User: The target is a DUF4240 domain-containing protein from Cellulomonas composti: MTLDSEPPATLADFLPQFREYLGMYVPRCTYLSVCAFVAGYRWGAKDDTLGDFSEWMSERVATRPELGWPWLVLCELYPADELPDPVAFTDEQDAQAIEVLFGLLFDYYGISESTH

The starting antibody Fv is: VH: EVQLQQSGPELVQPGASVKISCKTSGYTFTRFAIHWVKQSHGKSLEWIGGIYIRRDNISYKQSFKDKATLTVDKSSSTAYMELNSLTSEDSAVYYCATNSFAYWGQGTLVTVSA VL: DILLTQSPAILSVSPGERVSFSCRASQSVNYQLHWFQQRINGSPRLLIEYASVLKSGIPSRFSGSGSGTDFTLTINSVESEDIADYYCQQRYSTPWTFGSGTKLEIK

The two are predicted to dock like this:
């Protein structure tokens, strides 16, 4: 279980490693830092497959289709008209939101990886 | 409104094959994966596999890899599961489901009579 | 494969009582634990996602809690329409698995 010296080619290939070793990639394991890393990885890897994840989430969450995907993911956890400010999340709120984000990304990409 | 309409009951002999259809409506067919679930009489639910239509990706539970074949027809928004070499242990209700199991078909009863 | 053990197999309660369903995972599934209701002759119905998130259209008497390996579905005041089988499901790692179910009966 070592970091590969060659970065994965796509976000989909990287996500299992990112989920397993989250603290090695982000300085604080907050929902917003994980979202920023995911968005940034797409640009660095020239991987445009996250490009319609917002549309995927919009069809899944019909009540606020105008929101970007980070906020649509929070609609899976909170009423769409009462979204909390993720800057103020507790550690438990961050952990749950991060796990929901990974679950939705894995479902979107069709990733089926066991973790130990 | 999202609907998944499955084909009707099947009564088949051992060794035969059956192909179950799952016609979808009310959402963009290629957006969400279609999953298939087996429920034997008096038993729990068992995930068979899923077809991720956007990614041309199919995932099977290992025990079903030689039993089930998942396909789709995008032009008719229909998913299919074919079960081969049927035995009495394949007698069950089979469901399709989509959008992370938020929507389910009505189920298709397959009875393999020996 | 991750085994989900549901207990008890049968719960028999009176209308208006509070009831809890247990689901225990053989290894951590973090928050990837989901609850379904299945009425007789019906399809499974998703009640709770991610351990605790009540799906749209599900009555507020249903709630879920837990993380890791120990999870609970609760019906705060049971109604006759709640007669069903209840299943937990994990989607943490494939193959995705369901628990054996708990049958709810109304006295």
């Amino acid at each position: 279980m070592t970091l590969d010296s060659e970065p994965p080619a796509t976000l989909a290939d990287f996500l299992p490693q990112f989920r397993e070793y989250l603290g090695m990639y982000v300085p604080r394991c907050t929902y917003l830092s994980v979202c920023a890393f995911v968005a940034g990885y797409r640009w660095g890897a020239k991987d445009d497959t996250l490009g319609d994840f917002s549309e995927w989430m919009s069809e899944r969450v019909a009540t606020r289709p105008e929101l970007g995907w980070p906020w649509l993911v929070l609609c899976e956890l909170y009423p769409a008209d009462e979204l909390p400010d993720p800057v103020a999340f507790t550690d438990e709120q961050d952990a749950q939101a991060i796990e929901v984000l990974f679950g939705l990304l894995f479902d979107y990409y069709g990733i089926s990886e066991s973790t130990h | 409104e999202v609907q998944l309409q499955q084909s009707g009951p099947e009564l088949v002999q051992p060794g035969a094959s059956v192909k179950i259809s799952c016609k979808t409506s009310g959402y963009t067919f290629t957006r969400f994966a279609i999953h298939w679930v087996k429920q034997s009489h008096g038993k729990s639910l068992e995930w068979i596999g899923g077809i991720y239509i956007r990614r041309d990706n199919i995932s099977y539970k290992q025990s079903f890899k030689d039993k089930a074949t998942l396909t789709v027809d995008k032009s008719s928004s229909t998913a299919y599961m074919e079960l081969n070499s049927l035995t009495s242990e394949d007698s069950a209700v089979y469901y399709c489901a989509t959008n992370s199991f938020a929507y389910w078909g009505q189920g298709t009863l397959v009875t393999v009579s020996a | 494969d991750i085994l989900l053990t549901q207990s008890p197999a049968i719960l028999s309660v009176s209308p208006g009582e509070r009831v809890s369903f247990s689901c225990r995972a053989s290894q951590s599934v973090n928050y990837q634990l989901h609850w379904f209701q299945q009425r007789i002759n019906g399809s499974p119905r998703l009640l709770i996602e991610y351990a605790s998130v009540l799906k749209s259209g599900i009555p507020s008497r249903f709630s879920g809690s837990g993380s890791g390996t120990d999870f609970t579905l609760t019906i705060n005041s049971v109604e006759s329409e709640d007669i069903a089988d209840y299943y937990c499901q994990q989607r943490y790692s494939t193959p995705w698995t369901f628990g054996s179910g708990t049958k709810l009966e109304i006295k």

How does it sit?

Reply: All structures and binding changes here are computed predictions, unconfirmed by measurement. Numbering is sequential along each chain; antibody residues carry VH or VL, and unlabelled residues are the target's.

VH CDR-H1 lies against the helix bearing Glu55, Trp56, Glu59 and Arg60. CDR-H2 reaches Asp52 and Tyr108 through Gly110, while CDR-H3 meets Arg60 and Asp107. VL covers the helical stretch from Ala95 to Val100, plus Arg19, Leu77 and Ser112.

User: What do VH Thr28Ile and VH Arg55Leu do together?

Reply: VH Thr28 hydrogen-bonds to Glu59 through side chain and backbone, and VH Arg55 rests against Tyr109. Predicted affinity falls sharply. The variant cannot be placed reliably, so its contacts are unknown. Losing a hydroxyl and a positive charge may suit this acidic surface poorly, but neither substitution is isolated.

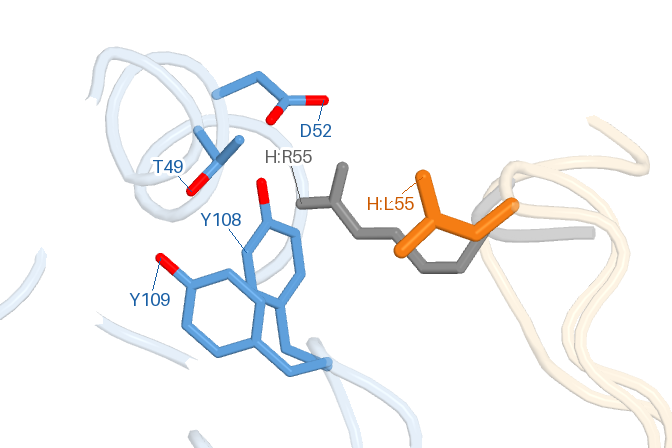
VH Arg55Leu is overlaid on the earlier pose near Tyr108 and Tyr109, with the old side chain gray, the new orange and target residues blue. These views use one predicted model apiece and draw its polar contacts as dashes; only those that persist from model to model count as bonds in the text.

User: And VH Asn99Leu?

Reply: VH Asn99, in CDR-H3, hydrogen-bonds to Arg60. The substitution is predicted to improve binding, and this variant becomes the reference. Leucine only grazes Arg60, and VH Arg31 loses its bond to the Glu55 backbone, so the contacts don't explain the gain.

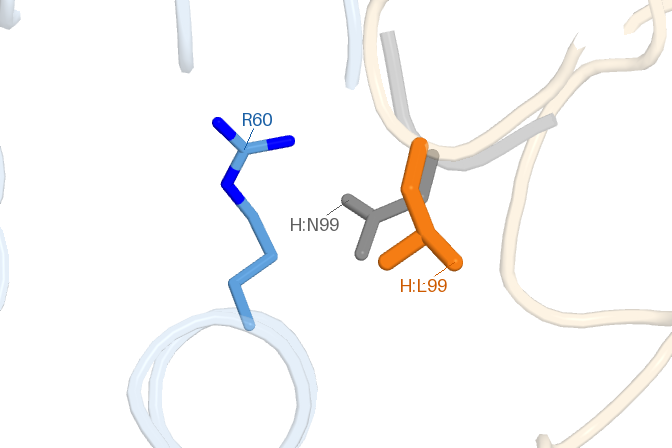
VH Asn99Leu is shown beside Arg60.

User: What about VH Phe32Tyr with VH Ser59His?

Reply: VH Phe32 nestles against Trp56, Glu59 and Arg60, while VH Ser59 just brushes Ser112. Predicted affinity rises, and both substitutions enter the reference. Tyrosine keeps the ring contacts and adds a hydrogen bond to the Trp56 backbone. Histidine reaches farther than serine, bonding to the Gly110 backbone and leaning on Ser112. Either new bond could account for the gain.

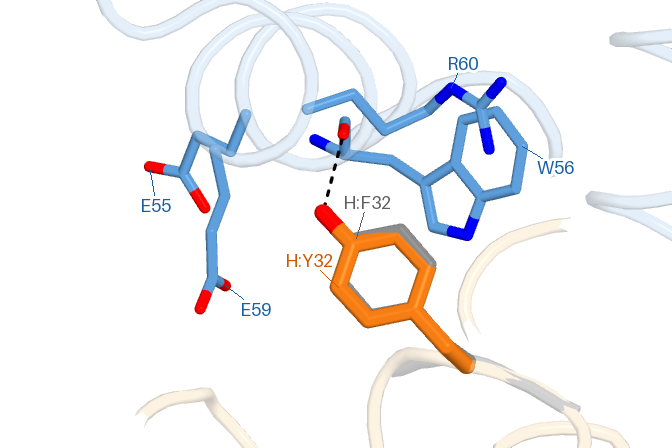
VH Phe32Tyr is shown with Glu55, Trp56, Glu59 and Arg60.

User: How do VL Tyr92Phe and VL Thr94Phe fare?

Reply: In CDR-L3, VL Tyr92 touches Arg19 and Glu99, its backbone bonding to Arg19, and VL Thr94 hydrogen-bonds to Ser112. Predicted affinity holds about level, so the reference stays. VL Phe92 meets Arg19 and Glu113, while VL Phe94 covers Ile111 and Ser112, bonding to the latter through its backbone. Added packing may offset lost hydrogen bonds, including that from VL Gln32 to Glu99.

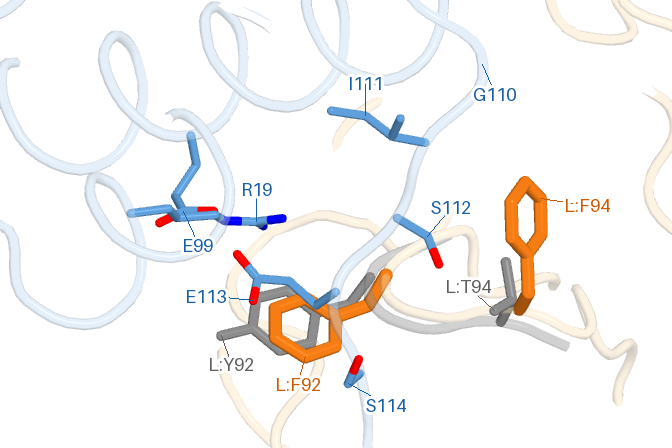
VL Tyr92Phe and VL Thr94Phe are shown with Arg19, Glu99 and Gly110 through Ser114.

User: What happens with VH Tyr32Ser and VH Arg54Asn?

Reply: VH Tyr32 sits against Trp56, Glu59 and Arg60. VH Arg54 forms a salt bridge with Asp52 and hydrogen-bonds to Tyr108. The pair is predicted to impair binding severely and is dropped. The pose shifts: serine keeps only a hydrogen bond to Trp56, and asparagine hardly reaches Asp52 or Tyr108. The shorter side chains probably give up both packing and charge pairing, in unknown proportions.

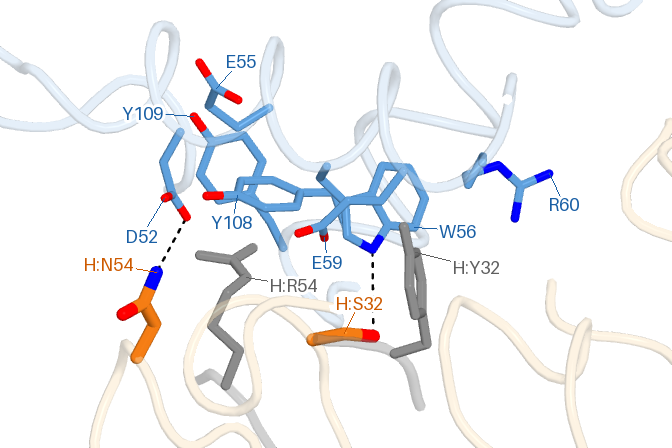
VH Tyr32Ser and VH Arg54Asn are shown with Asp52, Trp56, Glu59, Arg60 and Tyr108.

User: And VL Ser52Thr with VL Ser93Asp?

Reply: VL Ser52 hydrogen-bonds to Gln96, and VL Ser93 skims Glu113 and Ser114. Predicted binding is essentially unchanged, and neither is adopted. Threonine preserves the Gln96 bond, and aspartate adds one to Ser114. The cost of bringing a negative charge near Glu113 may cancel that benefit.

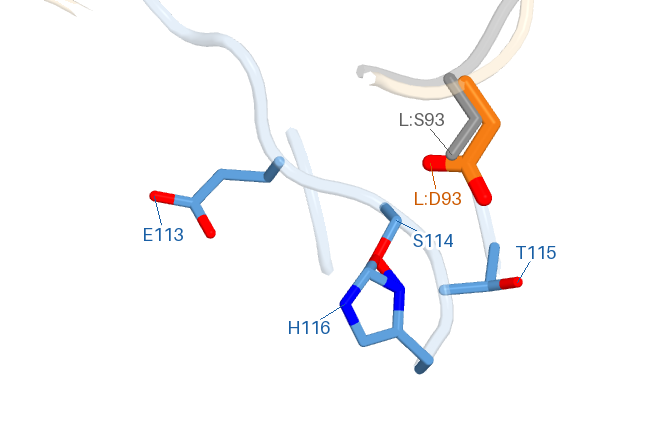
VL Ser93Asp is shown beside Glu113 through His116.

User: What about VH Tyr32Arg and VH Tyr52Arg?

Reply: VH Tyr32 bonds to the Trp56 backbone and touches Glu59 and Arg60, while VH Tyr52 lies over Asp107 and Gly110. Predicted affinity falls steeply, leaving the reference in place. No dependable pose emerges. Despite the nearby acids, flexible arginines may be poor stand-ins for flat rings, though the damage can't be assigned to either position.

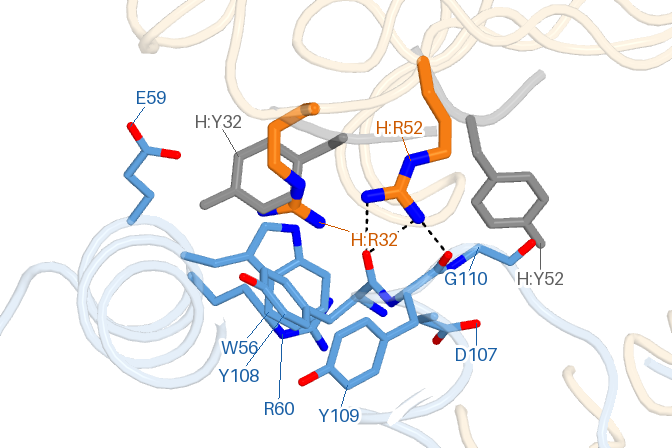
VH Tyr32Arg and VH Tyr52Arg are shown with Trp56, Glu59, Arg60 and Asp107 through Gly110.

User: And VH Tyr52Lys alone?

Reply: This replaces only the ring over Asp107 and Gly110. It is predicted to impair binding greatly and is not kept. Lysine instead contacts Tyr109 and bonds to its backbone. The pose moves, and VH Asn57 and VH His59 both lose their bonds to the Gly110 backbone. The ring likely seats CDR-H2 against this loop, which would fit the arginine result too.

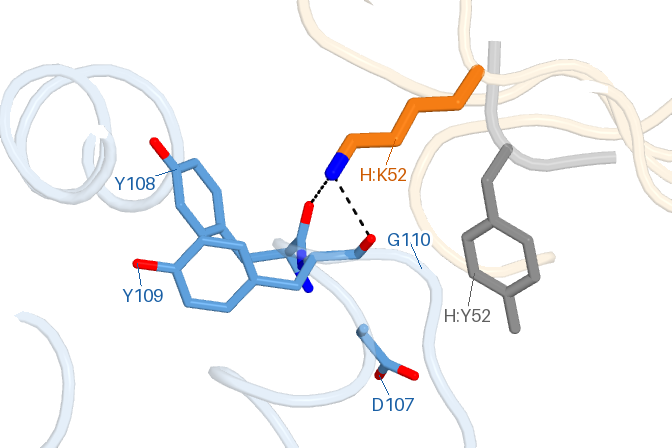
VH Tyr52Lys is shown with Asp107 through Gly110.

User: How do VH His59Tyr and VL Thr94Asn compare?

Reply: VH His59 bonds to the Gly110 backbone and touches Ser112, which VL Thr94 hydrogen-bonds to. Predicted affinity scarcely moves, and the reference stands. Tyrosine retains the Gly110 bond and asparagine the Ser112 bond, so these positions seem to accept other side chains that do the same jobs.

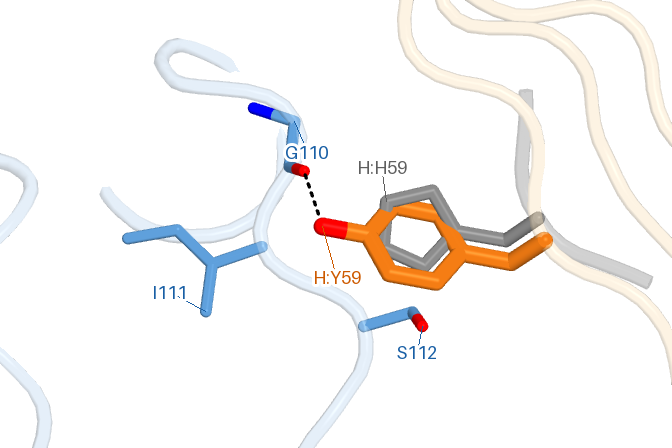
VH His59Tyr is shown with Gly110, Ile111 and Ser112.

User: What of VH Arg31Lys with VL Tyr31Phe?

Reply: VH Arg31 forms salt bridges with Glu55 and Glu59 and lies along Glu55 and Trp56. VL Tyr31 rests on Ala95 and Gln96. Predicted affinity falls, so both are left out. Lysine keeps the salt bridges but loses the packing, while phenylalanine keeps the tyrosine's contacts. Arginine's broad, flat tip may therefore matter, although the VL substitution could contribute.

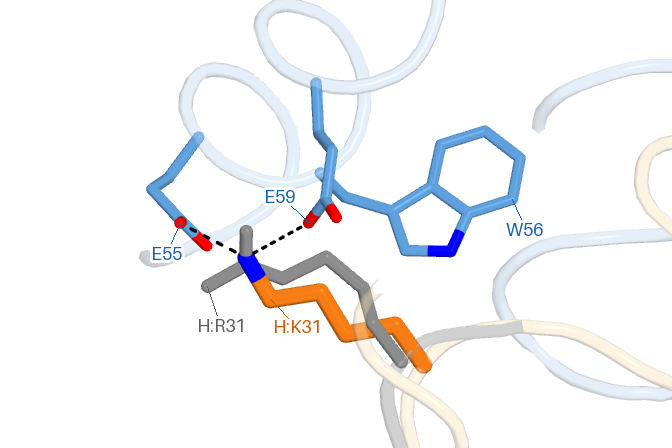
VH Arg31Lys is shown with Glu55, Trp56 and Glu59.

User: And VH Tyr27Asn with VH Leu99Gln?

Reply: VH Tyr27 makes only glancing contact with Glu59, as VH Leu99 does with Arg60. The variant is predicted to impair binding heavily and is set aside. Asparagine has no persistent target contact, and glutamine just brushes Trp56 and Asp107. Meanwhile VH Thr28 loses its bonds to Glu59, and VH Tyr32 its bond to Trp56. One or both replaced residues may brace CDR-H1 from within the antibody.

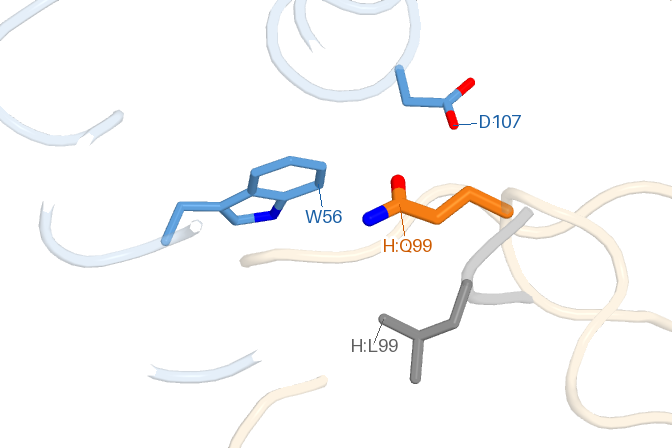
VH Leu99Gln is shown near Trp56 and Asp107, with the earlier binder overlaid on the new pose.

User: What does VH Arg31Asp do?

Reply: It reverses the charge that pairs with Glu55 and Glu59. Predicted affinity falls a long way, and the reference keeps arginine. Aspartate still touches Trp56, but the salt bridges vanish and its charge sits close to Glu59. VH Thr28 and VH Tyr32 also lose hydrogen bonds, suggesting that repulsion loosens the whole loop.

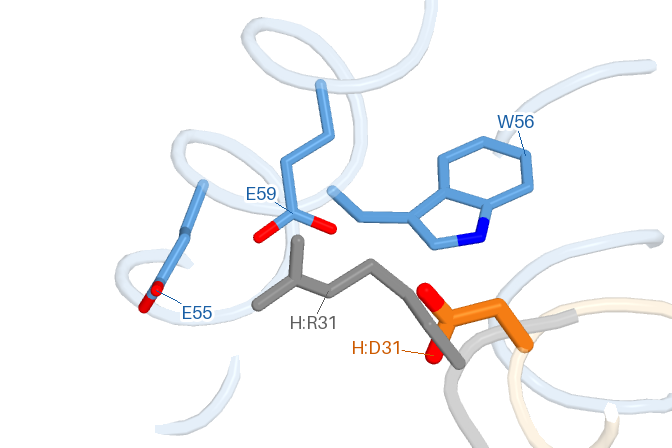
VH Arg31Asp is shown with Glu55, Trp56 and Glu59.

User: How about VL Asn30Pro and VL Tyr50Val?

Reply: VL Asn30 hydrogen-bonds to Glu99. VL Tyr50 contacts Leu77 and Val100, with its backbone bonded to Gln96. Together they are predicted to impair binding substantially, and neither is kept. Proline touches Glu99 without bonding, VL Gln32 also loses its Glu99 bond, and valine reaches only Val100. Lost polar contacts and thinner hydrophobic cover could each be responsible.

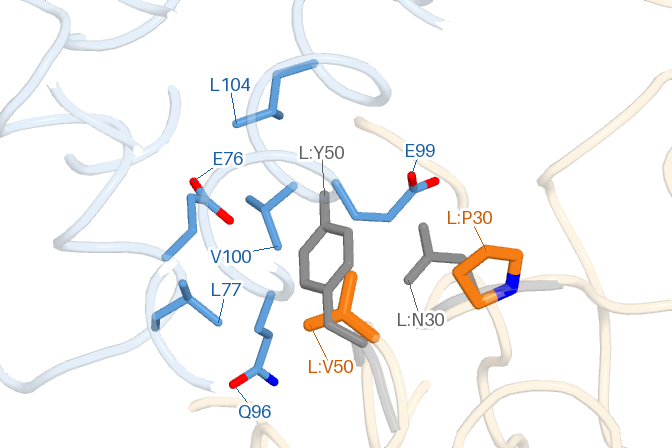
VL Asn30Pro and VL Tyr50Val are shown with Leu77, Gln96, Glu99 and Val100.

User: And VL Ser52Thr with VL Ser93Val?

Reply: Again, VL Ser52 bonds to Gln96, and VL Ser93 lightly touches Glu113 and Ser114. Predicted affinity rises, making this the reference. Threonine keeps the Gln96 bond, valine only skims Glu113 through Thr115, and VL Asn30 loses its Glu99 bond. The earlier aspartate variant also had this threonine, so valine is favored over aspartate at VL 93, though the contacts don't show why.

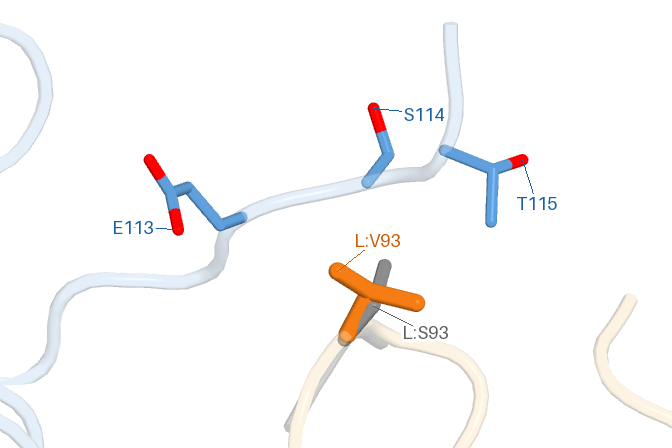
VL Ser93Val is shown beside Glu113, Ser114 and Thr115.

User: What about VL Tyr50Leu?

Reply: VL Tyr50 lies against Val100, its backbone bonded to Gln96. Predicted affinity falls drastically, so tyrosine stays. The antibody adopts a different pose, with leucine against Val61 and Thr63. Taken with the valine variant, this suggests that hydrophobicity alone is insufficient and the ring's shape helps position VL.

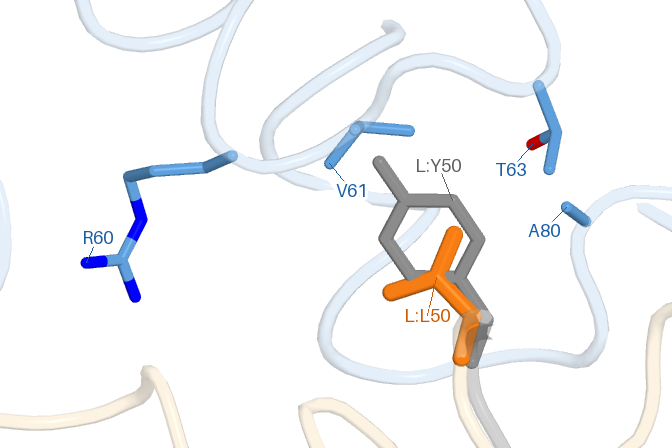
VL Tyr50Leu is shown near Val61 and Thr63, with the earlier binder overlaid on the new pose.

User: Which design comes out best?

Reply: The one carrying VH Phe32Tyr, VH Ser59His, VH Asn99Leu, VL Ser52Thr and VL Ser93Val. Its interface is modelled with confidence, and its predicted binding is far better than the starting design's.

Its sequence is: VH: EVQLQQSGPELVQPGASVKISCKTSGYTFTRYAIHWVKQSHGKSLEWIGGIYIRRDNIHYKQSFKDKATLTVDKSSSTAYMELNSLTSEDSAVYYCATLSFAYWGQGTLVTVSA VL: DILLTQSPAILSVSPGERVSFSCRASQSVNYQLHWFQQRINGSPRLLIEYATVLKSGIPSRFSGSGSGTDFTLTINSVESEDIADYYCQQRYVTPWTFGSGTKLEIK

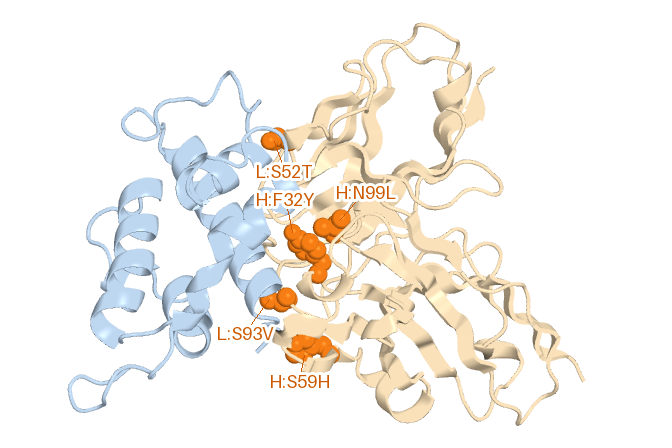
The final complex shows the target in pale blue, the binder in pale orange and the changed side chains as orange spheres.

User: So what does this target want from a binder?

Reply: The predictions favor arginine at VH 31, facing Glu55 and Glu59, and tyrosine at VH 52 over Asp107 and Gly110 and at VL 50 against Val100. Single substitutions support these choices, as they do leucine at VH 99.

Paired substitutions suggest tyrosine at VH 32 against Trp56, arginine at VH 54 for Asp52, a hydroxyl at VH 28 for Glu59, and histidine or tyrosine at VH 59 to reach the Gly110 backbone. CDR-L3 looks more tolerant, with valine preferred to aspartate at VL 93.

The predictions argue against negative charge at VH 31, against trading the central rings for small or flexible side chains, even positive ones, and against assuming that a residue with little target contact is free to change.